The target was a TIGR04076 family protein.

Target sequence: MAEVKGIGYRVVGTIKSVKGHCNAGHKVGQQLELSGHNTAGMCGFFYHDAFPYILMLQFGGGFPVEWGGPEVVELECMDRTNVVKIELKRIKD

Starting binder sequence: NPAPRMEGYVLVEVEGLIMLVSLLRHGDEDYILVVARGDDISEDEVLRLARRIVREYFGLDVEILEKVMVKEEEDFFPGLFRVRVN

All structures and binding effects described here were computed, and none was measured.

The first variant carried Y31N and was a poorer predicted binder than the starting sequence. In the binder's third strand, Y31 lay against target W67. Asparagine still reached that tryptophan, but a small amide probably covered the indole less well than an aromatic ring. Binder P4 also lost contact with target V73 and L75, and binder S22 with target P52, although binder P78 gained target F59. The starting design remained the parent sequence.

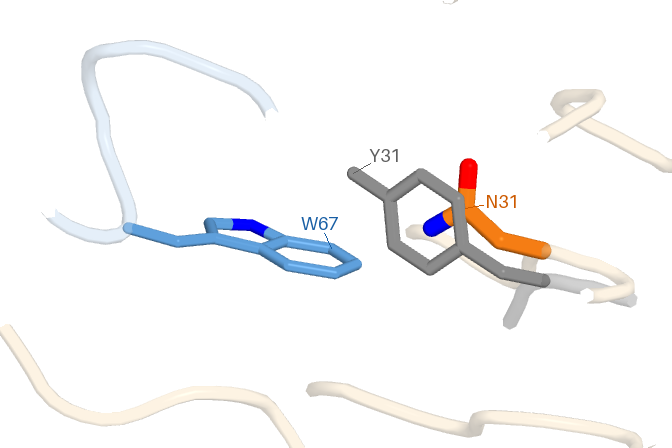
Y31N beside target W67, with the old side chain in gray, the new one in orange and the target in blue. Throughout, dashed lines are the polar contacts of just the one model drawn; the text counts only contacts that most of the models share.

With Y9M/V68I/F76V/L80W, predicted affinity was far lower. In the parent sequence, binder Y9 hydrogen-bonded to the backbone of target H48 and rested on H48, F51 and P52. Binder V68 met target P64, binder F76 met target I7 and F59, and binder L80 met target P64 and W67. The variant could not be placed reliably on the target, and the damage could not be assigned to any one substitution. None was kept.

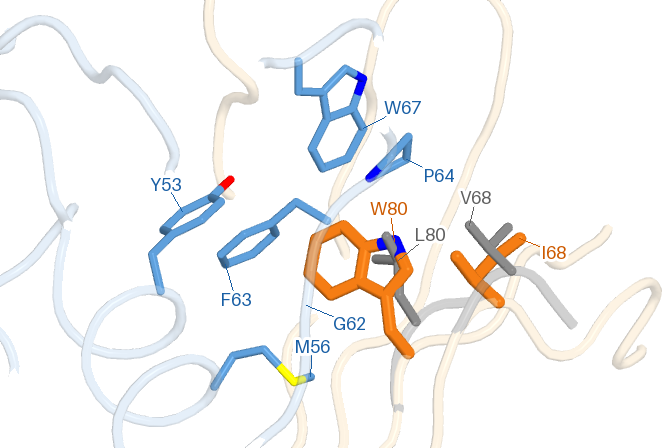
L80W and V68I near target Y53, M56, G62, F63, P64 and W67.

A3K/P4W/S22V/P78L was predicted to destabilize the complex severely. In the binder's N-terminal loop, A3 had touched target L75, while P4 nestled among target Y53, W67, V73 and L75. Binder S22 and P78 had contacted target P52 and G61, respectively. Tryptophan may have been too large for the proline's niche, but with four simultaneous changes and no dependable model of the complex, this remained conjecture. The parent sequence was unchanged.

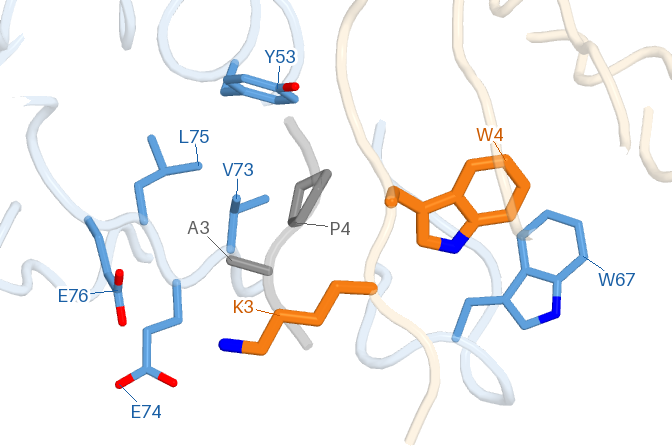
P4W and A3K with target Y53, W67 and the stretch from V73 to E76.

The single substitution L80K was predicted to be very harmful and was discarded. From the binder's fifth strand, leucine had made nonpolar contacts with target P64 and W67. With lysine, no well-defined binding arrangement emerged. A likely explanation was the cost of stripping water from a charged group next to these rings.

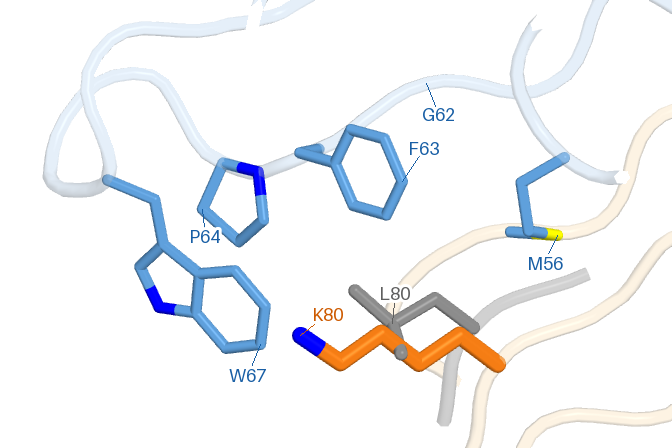
L80K among target M56, G62, F63, P64 and W67.

A3L gave a better predicted binder. Alanine in this binder loop had reached only target L75, whereas leucine extended across E74, L75 and E76 of the target strand. The larger side chain probably buried more nonpolar surface, which even glutamates can offer through their methylene groups. Although binder F76 lost its contact with target I7, the A3L variant became the parent sequence.

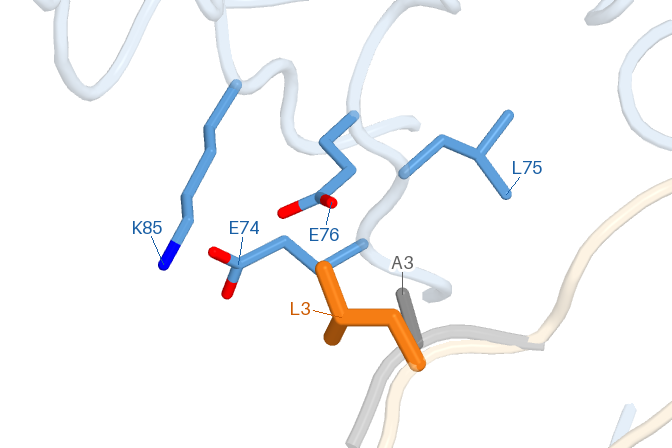
A3L alongside target E74, L75, E76 and K85.

Predicted affinity was lower with L20F, in the binder's second strand. Phenylalanine preserved the leucine's contacts with target F51 and P52 and added L55, while binder M6 gained target H48 and P52. However, binder Y9 lost its hydrogen bond to the target H48 backbone, and binder P4 lost target V73. The rigid ring may have disturbed the surrounding fit by more than its extra surface could repay. Leucine was retained.

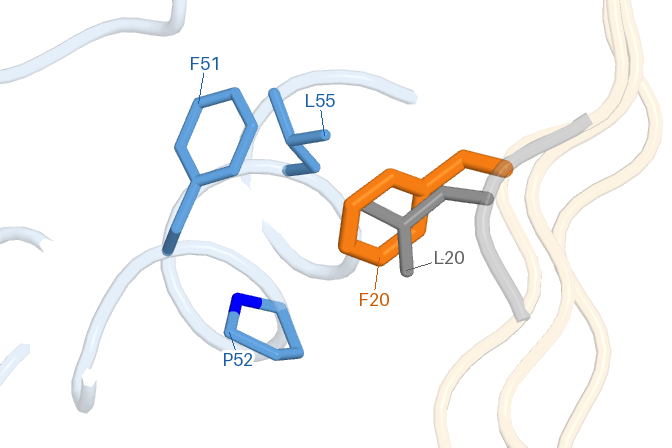
L20F next to target F51, P52 and L55.

V35L, in the binder's third strand, left predicted affinity about the same. Valine had contacted target L55, and leucine reached M56 as well. Elsewhere, binder M6 picked up target P52 and binder M69 picked up target G61. The site apparently accommodated either aliphatic side chain, but the added contacts brought no clear benefit, and valine stayed.

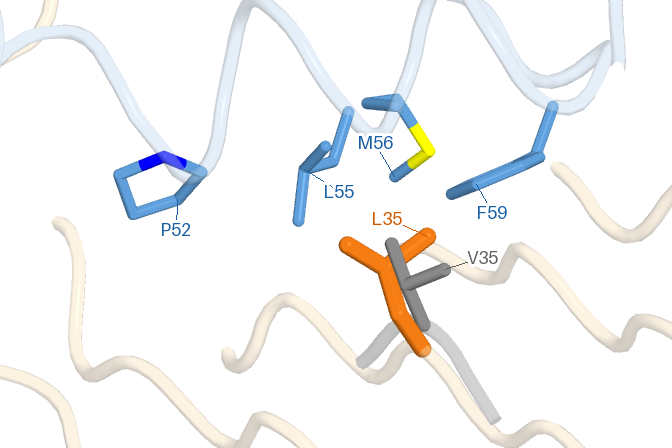
V35L facing target P52, L55, M56 and F59.

H26R was predicted to stabilize the complex. In the parent sequence, this histidine of the binder's second strand leaned on target W67. Arginine kept that contact and added a hydrogen bond to the backbone of target E66. Its length and flat guanidinium group plausibly let it lie against the indole while donating to a main-chain carbonyl. Binder M6 also gained target P52, while binder P4 lost target V73. R26 joined L3 in the parent sequence.

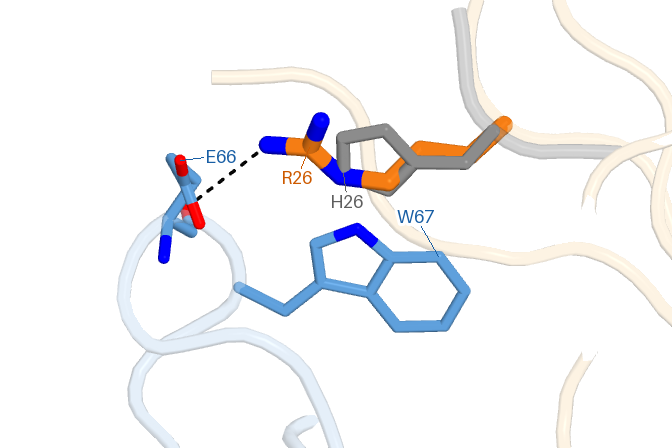
H26R with target E66 and W67.

The loop substitution F76Y was predicted to be harmless but offered no advantage. Both rings contacted target F59, and the added hydroxyl found no hydrogen-bonding partner on the target, consistent with the neutral result. The binder kept F76.

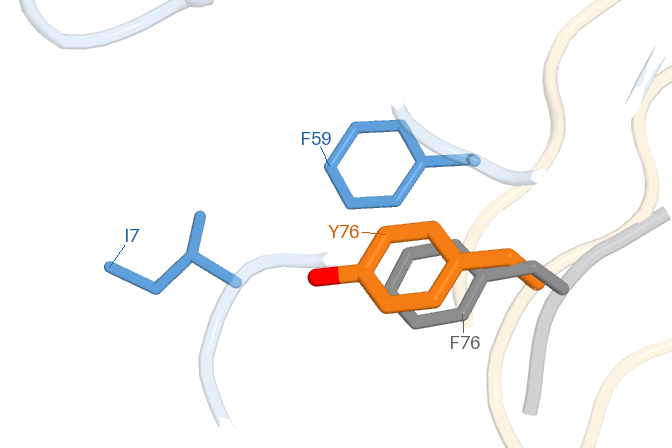
F76Y near target I7 and F59.

E73T made essentially no difference to predicted binding. The glutamate, in a binder loop, only grazed target Y9, F59 and G60, and threonine only grazed F59. So peripheral a side chain probably contributed little in either form, and the substitution was not carried forward.

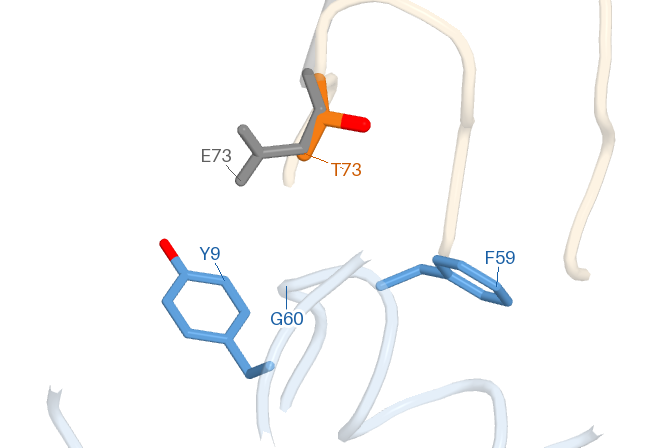
E73T and the target's Y9, F59 and G60.

Y31N, now made in the parent sequence containing L3 and R26, gave a much poorer predicted binder. As before, asparagine remained in contact with target W67, binder S22 lost target P52, and binder P78 gained target F59. This time binder L20 also lost target L55. Losses in both backgrounds suggested that merely touching W67 was insufficient and that the broad tyrosine ring helped seat the binder's sheet. Y31 was retained.

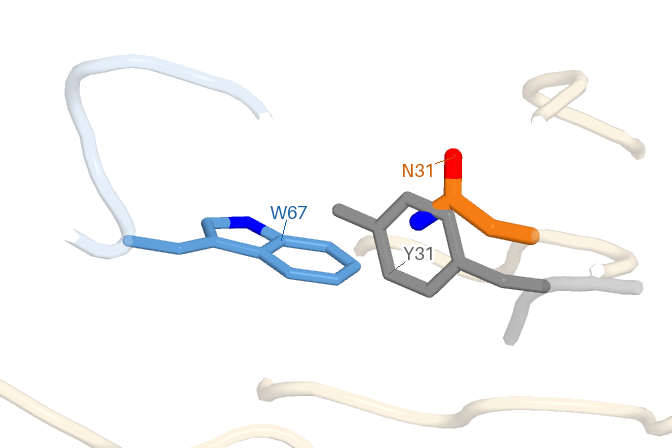
Y31N shown against target W67.

L3K lowered predicted affinity sharply. Lysine in this binder loop still contacted target E74 and E76 and formed a salt bridge with E74, but it no longer touched L75. Binder M6 also lost target Y53, while binder V35 gained target M56 and F59. Exposed ion pairs often yield little because water already solvates both charges well. Together with A3L, the result suggested that nonpolar bulk mattered more here than complementary charge, and leucine stayed.

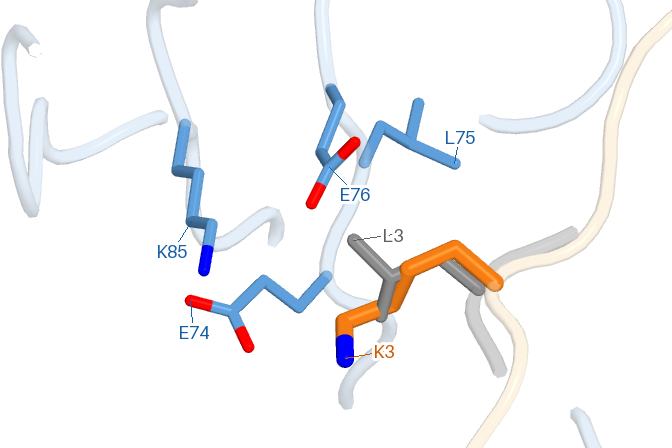
L3K alongside target E74, L75, E76 and K85.

The combination R5M/M6Y/R26F/L33D was predicted to be strongly destabilizing. Binder R5 had only skimmed target Y53, but binder M6 had contacted target P52 and Y53, and binder R26 had engaged target W67 and the E66 backbone. L33, in the binder's third strand, had sat against target P52, M56 and F63. The variant's position on the target was too uncertain to read new contacts. A carboxylate in a hydrophobic patch and the removal of the arginine's hydrogen bond were both plausible causes, but neither was isolated. All four substitutions were dropped.

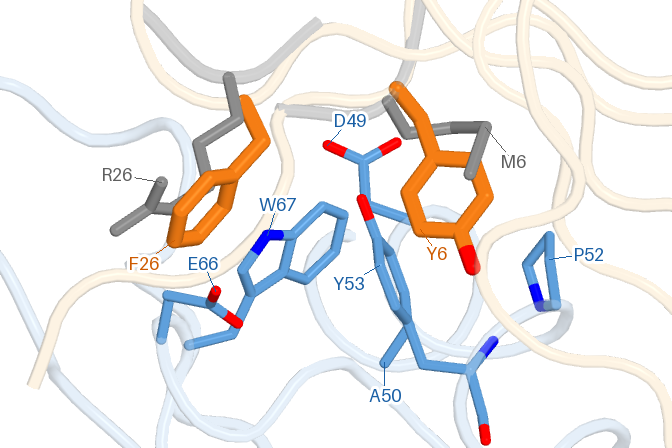
M6Y and R26F, superimposed on the parent's pose, with target D49, A50, P52, Y53, E66 and W67.

Y9S/R26H/L33Q/P78A was a far poorer predicted binder and was set aside. Binder S9 lacked the tyrosine's hydrogen bond to target H48 and scarcely reached P52. Binder H26 kept target W67 but not the bond to E66. Binder Q33 retained target P52 and M56 and hydrogen-bonded to the P52 backbone, yet lost F63. Binder A78 only brushed target M56, F59 and G61, where proline had rested on G61. Among other shifts, binder M6 traded its packing against target P52 and Y53 for a backbone hydrogen bond to Y53. The new polar interactions apparently could not offset the combined losses.

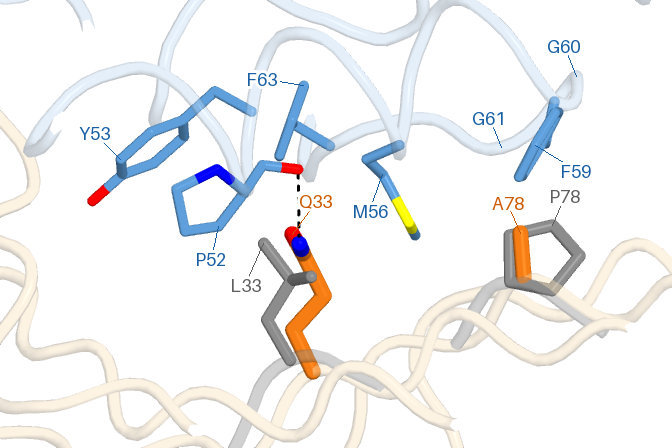
L33Q and P78A with target P52, Y53, M56, F59, G60, G61 and F63.

Y9T, in the binder's first strand, was predicted to be roughly neutral. Tyrosine had hydrogen-bonded to the target H48 backbone and lain against H48, F51 and P52, whereas threonine made only glancing contact with H48 and P52. Binder M6 also lost target P52 and Y53. The contacts did not explain why these losses cost so little. Y9 remained in the parent sequence.

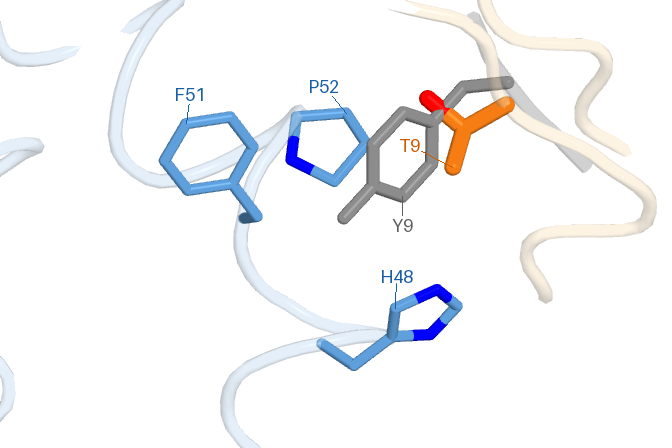
Y9T beside target H48, F51 and P52.

Predicted affinity hardly moved with G79W, in the binder's fifth strand. Despite its size, tryptophan had only marginal contact with target M56, as glycine had. Nearby, binder M69 gained target M56, binder P78 gained target G60, and binder K71 exchanged packing against G60 for a hydrogen bond to its backbone. The indole seemed to bury little target surface, and it was not adopted.

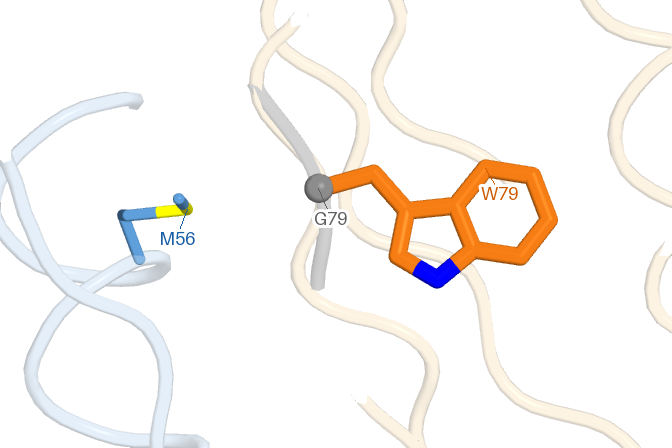
G79W near target M56.

M6P/R37L/M69S/K71N was predicted to be helpful and was carried forward. In the binder's first strand, P6 contacted target D49 and Y53, where methionine had met P52 and Y53. In the third strand, L37 settled against target F59, replacing an arginine with no consistent partner. The smaller binder loop residues S69 and N71 largely gave up their predecessors' contacts with target G62 and G60. The neighboring main chain engaged instead, with binder V70 and E72 forming backbone-to-backbone hydrogen bonds to target G62 and G60, respectively, and E72 also meeting target Y9.

Shorter side chains may have let the two loops approach more closely, although no single substitution could be credited. The gain came even though binder L3 lost target L75 and binder L20 and V35 lost target L55.

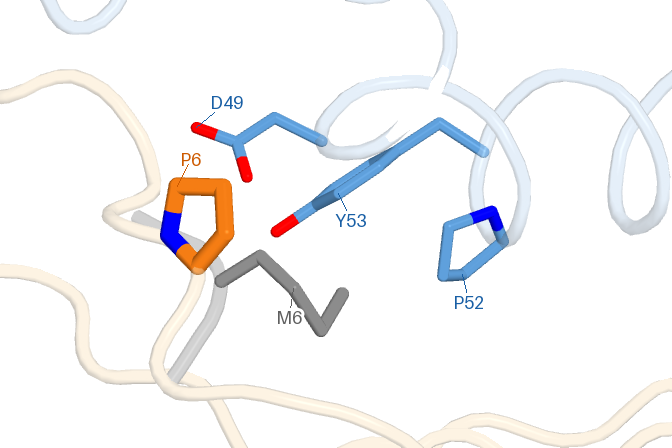
M6P with target D49, P52 and Y53.

This variant was the best design overall. It carried A3L/M6P/H26R/R37L/M69S/K71N and was a far better predicted binder than the starting sequence, with a confidently modelled interface.

Final binder sequence: NPLPRPEGYVLVEVEGLIMLVSLLRRGDEDYILVVALGDDISEDEVLRLARRIVREYFGLDVEILEKVSVNEEEDFFPGLFRVRVN

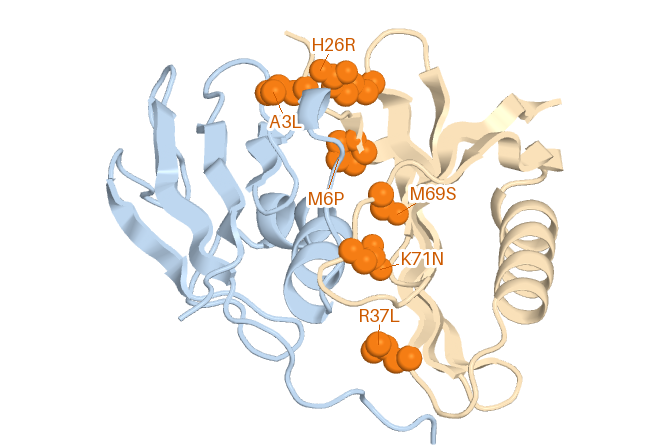
The final complex, with the target in pale blue, the binder in pale orange and side chains that differ from the start as orange spheres.

The predictions favored a binder that covered the target's exposed rings with mainly nonpolar side chains and added hydrogen bonds to its loop backbone. Target W67 was surrounded by binder P4, L24, R26, Y31 and L80. There, single substitutions favored arginine over histidine at position 26, tyrosine over asparagine at 31 and leucine over lysine at 80. At binder position 3, leucine was preferred to both alanine and lysine, despite the adjacent target glutamates.

The target's helical surface from H48 to F59 was covered by binder P6, Y9, L20, S22, L33, L37 and P78, a largely hydrophobic set, although position 9 tolerated threonine. Target G60 and G62 paired with the backbone of binder E72 and V70, and E72 also formed salt bridges with target R90 and K92. Small polar residues at binder positions 69 and 71, proline at 6 and leucine at 37 were supported only as a group.

The predictions argued against lysine at binder positions 3 and 80, asparagine at 31 and phenylalanine at 20. Polar replacements for binder L33 and tryptophan at position 4 were suspect, but appeared only alongside other changes. Extra bulk at binder positions 35, 76 and 79 brought no predicted gain.